The target was the bacterial UPF0102 protein HRUBRA_02194.

Target sequence: MPNGDDYEAATARWLAARGSRILTRNYRCRAGELDIVALAGGQLRFVEVRARSNPRFASAAASVDARKQDRLRRTAAHFLACRWRGAMPPCRFDVVVWEPDAQSGKLRPRLIENAF

Starting nanobody, numbered sequentially along the chain: QVQLVETGGGLVQAGGSLRLSCAASGRSISNFIMAWFRQAPGTEREFVALIDSGGGTDYADSVKGRFVISRDNDKNMAYLQMNSLKSEDTAIYYCGAYTIAPGPGGGGVTPYNYWGQGTQVTVSS

Folding the sequences together gives this model.
Amino acid sequence: MPNGDDYEAATARWLAARGSRILTRNYRCRAGELDIVALAGGQLRFVEVRARSNPRFASAAASVDARKQDRLRRTAAHFLACRWRGAMPPCRFDVVVWEPDAQSGKLRPRLIENAF
Amino acid sequence: QVQLVETGGGLVQAGGSLRLSCAASGRSISNFIMAWFRQAPGTEREFVALIDSGGGTDYADSVKGRFVISRDNDKNMAYLQMNSLKSEDTAIYYCGAYTIAPGPGGGGVTPYNYWGQGTQVTVSS
């Protein structure tokens, strides 16, 4: 059932159920795009959503190459300049990977904190 | 630490033009996003325009086609050219500089931002 845009919505719901406040989705600028921007415990989290469709995608941290990381950092800075009010919060970049559960075969999310 | 000083504000008739300058000191702005925000009395600070380190720009819908942001990294300056000014453009204009760096100890990232003190733009009819 889930397709590419379904995973992002599912991730947002999953993060919200775990106590995150979803501030925005699909934030875009000329530098790039942020899938989900969330706030939890006073920390701003920039979340990249991935679905496992390639065997080489086994490590979410390894799958975000240096150029993509740079674009995400610049896009996050753009978000902070344009949308954030008040004192600069601590931040991190996370990846949520949807991959088959070994038991059920059903796609399940796995959070990789501080992916880069 | 970066200090930002805005200049070029003033009184201008509707339909006129004004160029704001933002002089940075302390550090090179070459790796920063430079941005302009504005605040009119009784309102929240509003995004106007930004220019990233690679020269990419973005604008609030209310100013697209009328305002042009630019930078000169060699002079450590950012600029806002404001054309076809309207009374609703009346505000204090603030220059901002933003960057994100790796956090101490390798955990997460640390955003940095700096603001100028602002320059008044008043558009009369």

All structures were computed, and the effect of each substitution was inferred from the predicted interface rather than measured.

## Variant 1: Y98H

Y98H was expected to reduce affinity. In the parent, this CDR3 tyrosine lay against A81 on a target helix. The variant could not be placed reliably, so its contacts were unknown, but a smaller, more polar ring may have been a poorer cover for that nonpolar surface.

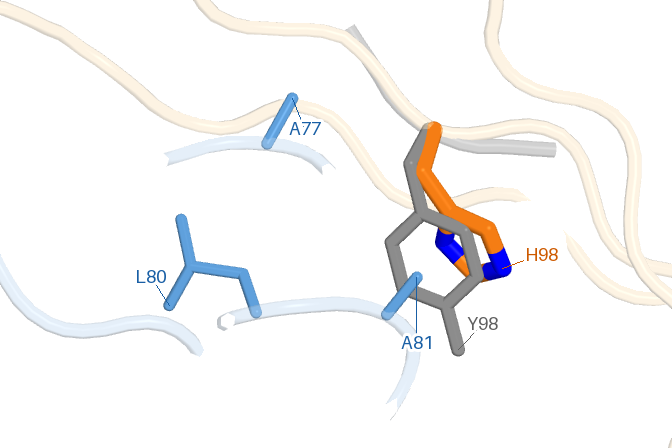
Y98H near target A77, L80 and A81, with the old side chain gray, the new one orange and target residues blue. Each close-up shows one of several predicted models, with close polar atoms joined by dashes; the text follows the consensus of the predictions, so the two can differ.

## Variant 2: I100S

A large loss of affinity was predicted for I100S. The CDR3 isoleucine had rested on A76, A77 and L80 of the same target helix. No dependable binding mode emerged with serine, which was probably too short and polar to fill this hydrophobic site.

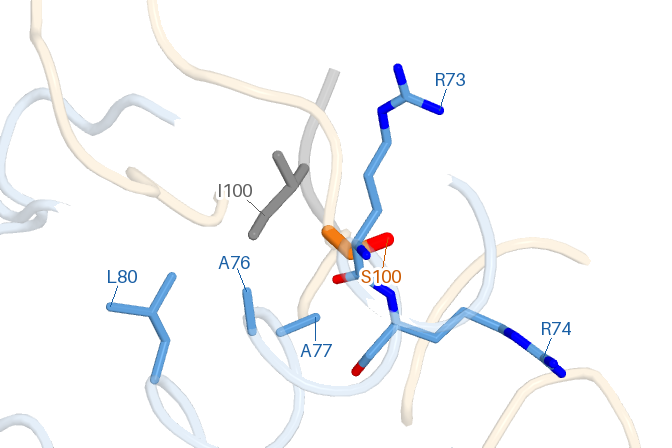
I100S laid onto the parent's pose, with target R73, R74, A76, A77 and L80.

## Variant 3: I100E

I100E was expected to reduce affinity sharply, and it too left the binding mode uncertain. Although the target had arginines nearby, glutamate would have put a charge against the alanines and leucine that isoleucine had covered. Together with serine, this suggested a need for nonpolar bulk.

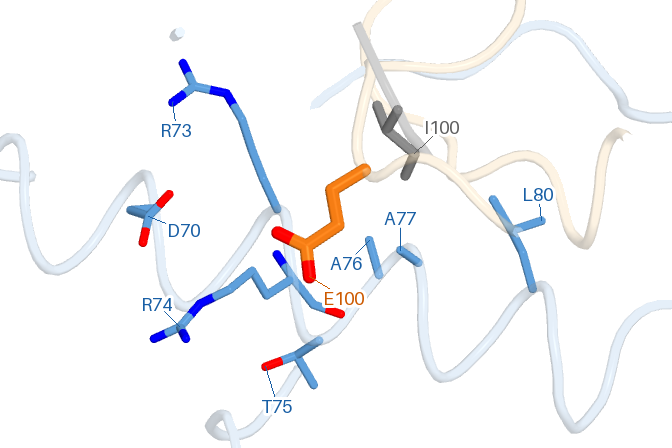
I100E laid onto the parent's pose, with target D70, R73 to A77 and L80.

## Variant 4: G107R

G107R was expected to enhance affinity greatly and became the parent. The CDR3 glycine had only grazed target N114. Arginine hydrogen-bonded to the backbone of N114 and A115 and lay against N114 and F116, so its length and hydrogen-bond donors apparently suited the target's C-terminus.

The surrounding contacts also shifted. Binder G108 traded its bond to target N114 for a backbone pairing with F116. Binder I100 and V109 reached target R73, while I100 left A76 and L80.

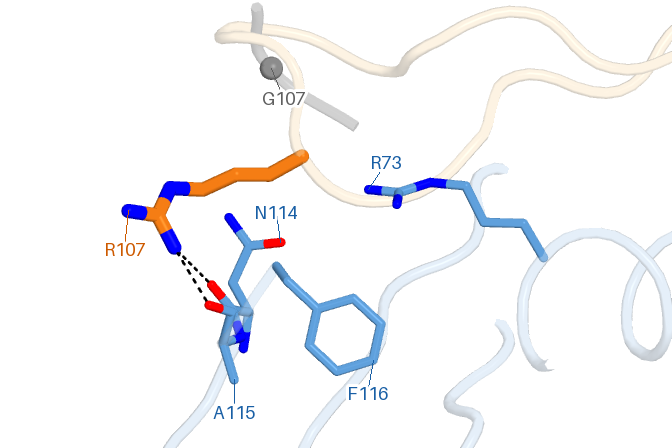
G107R with target R73, N114, A115 and F116, the old binder laid onto the new pose.

## Variant 5: D58E+N113Y

Predicted affinity fell with D58E+N113Y, and the parent was kept. In CDR2, D58 had contacted target H78, whereas the longer glutamate lay against C29. Binder L50 also lost H78, although D52 gained a hydrogen bond to it. In CDR3, tyrosine at 113 touched target M88 just as asparagine had. The rearrangement around H78 may have been costly, but neither substitution was tested alone.

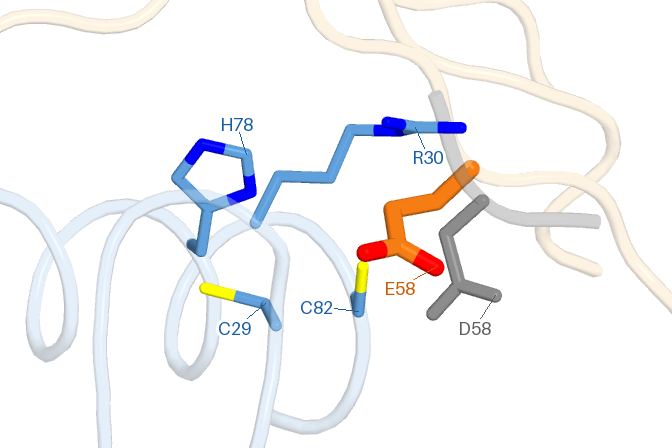
D58E with target C29, R30, H78 and C82.

## Variant 6: P111F

P111F was expected to reduce affinity substantially. The CDR3 proline had nestled among target L80, M88, P89 and C91. Phenylalanine gave up P89 and extended to A76 and A77, while binder V109 lost both its backbone hydrogen bond and its packing with C91. The bulky ring probably displaced the loop from the target strand, a cost that its extra hydrophobic contact did not repay.

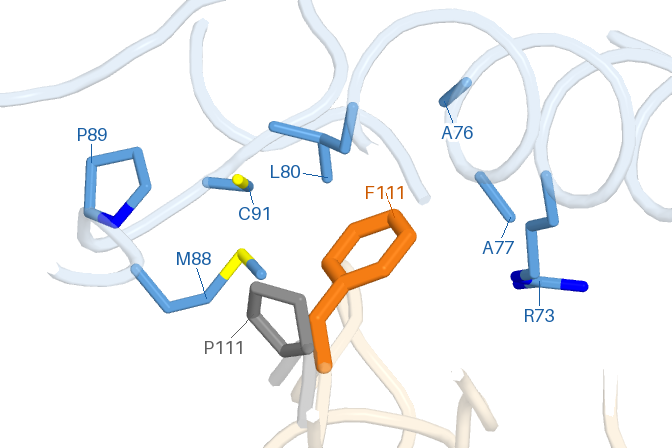
P111F with target R73, A76, A77, L80, M88, P89 and C91.

## Variant 7: Y98W+G108N

For Y98W+G108N, the expectation was reduced affinity. Tryptophan covered target L80 and A81, as tyrosine had in the parent. Asparagine at CDR3 position 108 bonded to target N114, replacing the glycine's backbone pairing with F116, and binder R107 no longer lay against N114. A new salt bridge from binder D52 to target R74 did not compensate. Glycine's flexibility may have helped the loop fit, although its contribution was not isolated.

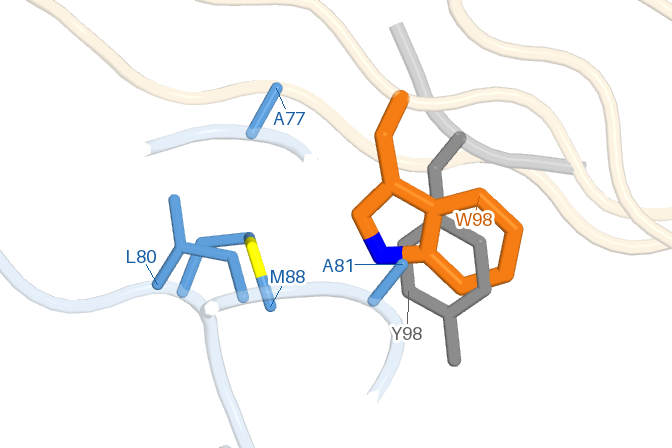
Y98W with target A77, L80, A81 and M88.

## Variant 8: P111S

P111S was expected to reduce affinity. Serine retained target M88 but lost the proline's contacts with L80, P89 and C91. Further along CDR3, R107 lost its bond to the target's N114 backbone and its packing with N114 and F116. Since both a larger and a smaller residue fared worse, proline probably supplied a close fit as well as a constraint on the loop's shape.

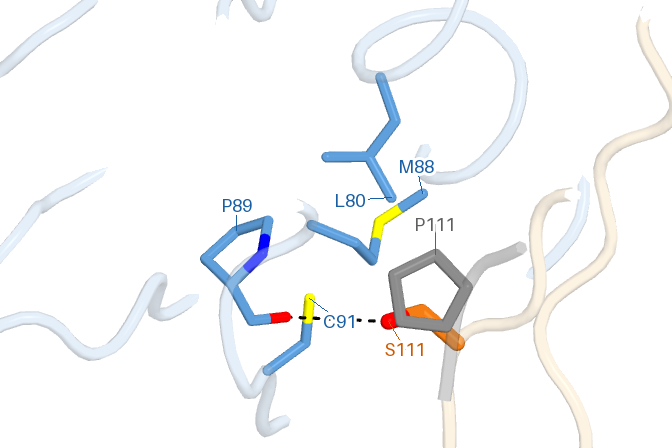
P111S with target L80, M88, P89 and C91.

## Variant 9: Y98I+R107L

A steep drop in predicted affinity followed Y98I+R107L. Isoleucine kept target A81 but did not reach L80. Leucine, whose side chain cannot donate hydrogen bonds, made only marginal contact with target N114, and the arginine's interactions with the C-terminus disappeared. The pairing of binder G108 with target F116 was also lost. This largely undid the contacts gained with G107R, though the substitution at 98 may have shared in the loss.

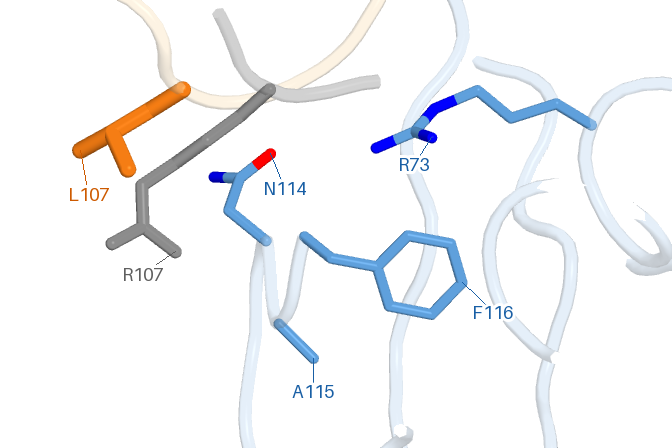
R107L with target R73, N114, A115 and F116.

## Variant 10: G56S+Y98W

G56S+Y98W was expected to enhance affinity, and both substitutions were carried forward. Serine in CDR2 lay against R30 in a target loop, which glycine had scarcely reached. Tryptophan stayed on target A81 but lacked the tyrosine's contact with L80. These modest changes did not clearly explain the gain. Y98W had also appeared in the less favorable variant 7 with a different partner, so neither substitution could be credited alone.

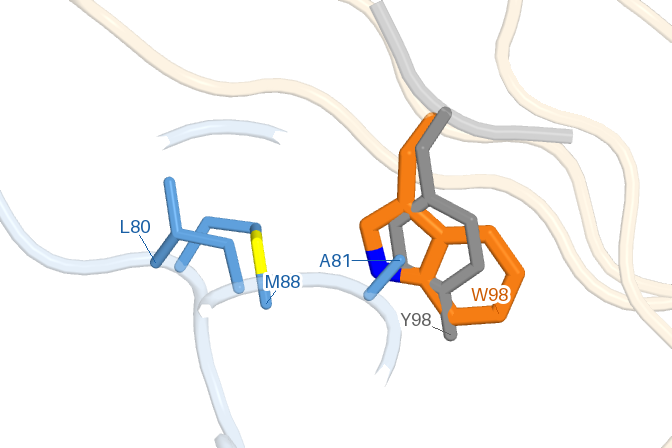
Y98W with target L80, A81 and M88.

## Variant 11: N113R

With N113R, affinity was expected to decline. Arginine preserved the asparagine's contact with target M88 and added a hydrogen bond to the backbone of G86, while binder D52 formed a salt bridge with target R74. The contacts therefore did not account for the result. One possibility was that added positive charge was unwelcome near this arginine-rich part of the target.

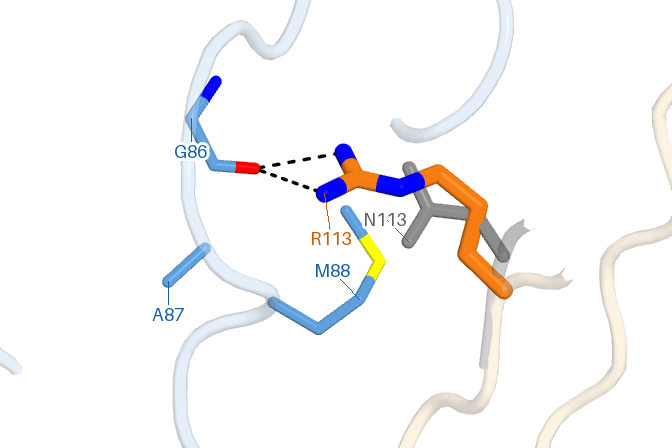
N113R with target G86, A87 and M88.

## Variant 12: W98Y+V109Y

W98Y+V109Y was expected to leave affinity essentially unchanged and was not adopted. The restored Y98 touched target L80 and M88 in addition to A81. In CDR3, Y109 kept the valine's backbone bond to target C91 and its packing with R73, C91 and F93, adding a hydrogen bond to R73 and contact with F116. Binder I100, however, lost target A77, and R107 lost its bond to the N114 backbone. Gains and losses may have cancelled.

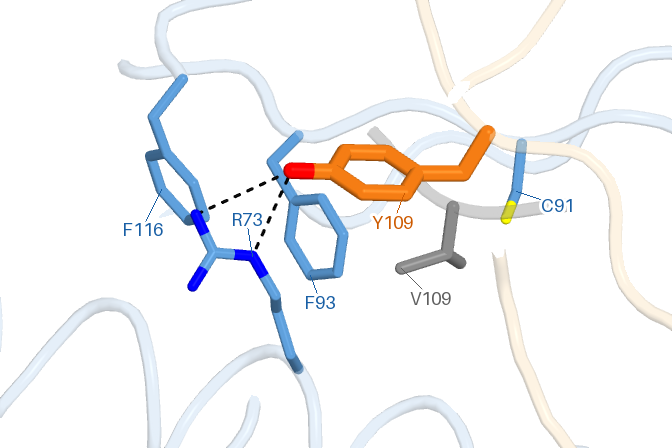
V109Y with target R73, C91, F93 and F116.

## Variant 13: I33L

I33L was expected to enhance affinity and was carried forward. In CDR1, isoleucine had touched target A77 and A81, whereas leucine lay against A77 and H78. Binder D52 gained a salt bridge to target R74, S56 moved from R30 to a hydrogen bond with R74, and W98 reached L80. Binder I100 lost target R73, and R107 lost its bond to the N114 backbone.

Leucine's different branching may have seated the binder better along the helix. The salt bridge was unlikely to be the whole explanation, since it had also appeared in variants that brought no gain.

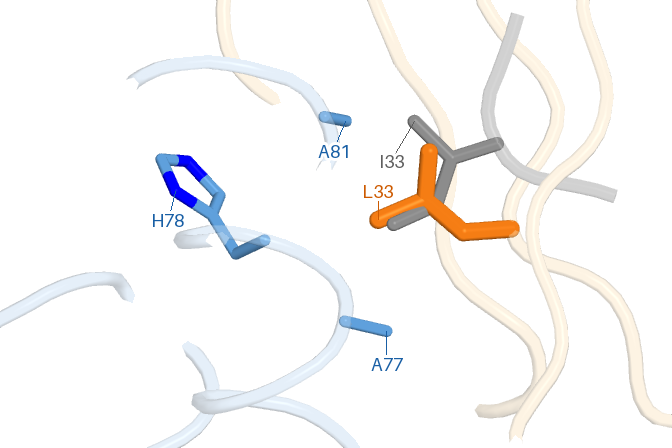
I33L with target A77, H78 and A81.

## Variant 14: W98G

Affinity was expected to fall sharply with W98G. In the parent, the tryptophan spanned target L80, A81 and M88, and without it no reliable complex was predicted. Glycine presumably left this hydrophobic patch uncovered and may also have loosened the base of CDR3.

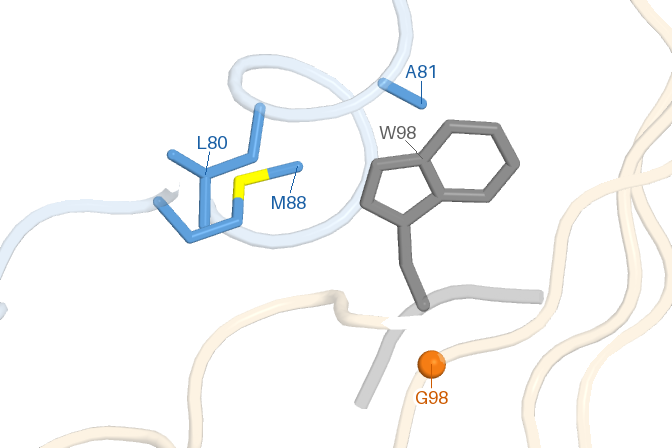
W98G with target L80, A81 and M88.

## Variant 15: W98M+V109Y

No appreciable change in affinity was predicted for W98M+V109Y, so the parent was retained. Methionine covered the tryptophan's patch of target L80, A81 and M88 and also reached A77. Y109 again preserved the backbone bond to target C91 and added interactions with R73 and F116. Binder I100 shifted from target A76 and A77 to R73 and F93. Position 98 thus seemed to accept a long nonaromatic side chain, at least alongside Y109.

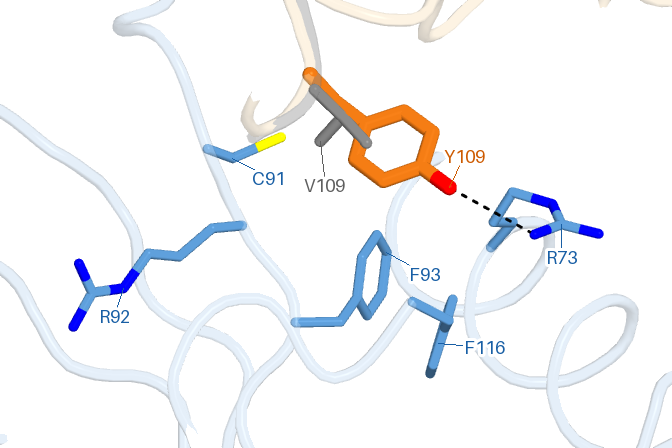
V109Y with target R73, C91, R92, F93 and F116.

## Final design and the target's preferences

The best design was variant 13, which carried I33L+G56S+Y98W+G107R. Its interface was confidently modelled, and it was expected to enhance affinity greatly over the starting nanobody.

Final sequence: QVQLVETGGGLVQAGGSLRLSCAASGRSISNFLMAWFRQAPGTEREFVALIDSGGSTDYADSVKGRFVISRDNDKNMAYLQMNSLKSEDTAIYYCGAWTIAPGPGGRGVTPYNYWGQGTQVTVSS

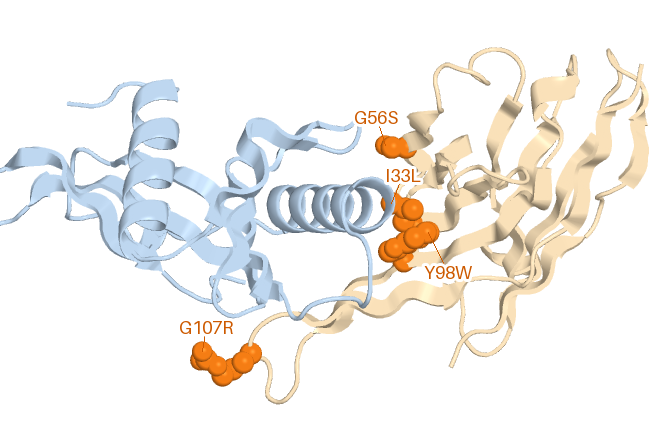
The final complex, with the target pale blue, the binder pale orange and side chains that differ from the start as orange spheres.

The predictions favored hydrophobic coverage of the target helix from A76 to C82. This came from leucine at binder position 33, isoleucine at 100 and a large, mostly nonpolar residue at 98, supported by F47 and L50. Beside the helix, they favored compact proline at 111 and a backbone hydrogen bond from position 109 to target C91, which either valine or tyrosine could supply.

Polar contacts bordered this core, with binder D52 and S56 engaging target R74, D58 engaging H78 and the G108 backbone engaging N114. Arginine at 107 gave the only large predicted gain, although its contacts with the target's C-terminus varied between models and were not evident in the final one.

The predictions disfavored serine or glutamate at binder position 100, histidine or glycine at 98, phenylalanine or serine at 111, and arginine at 113. D58E, N113Y, G108N, Y98I and R107L were unfavorable in pairs and were never assessed singly. Overall, preserving the fit of CDR3 against the target's helix and strand appeared to matter more than adding contacts.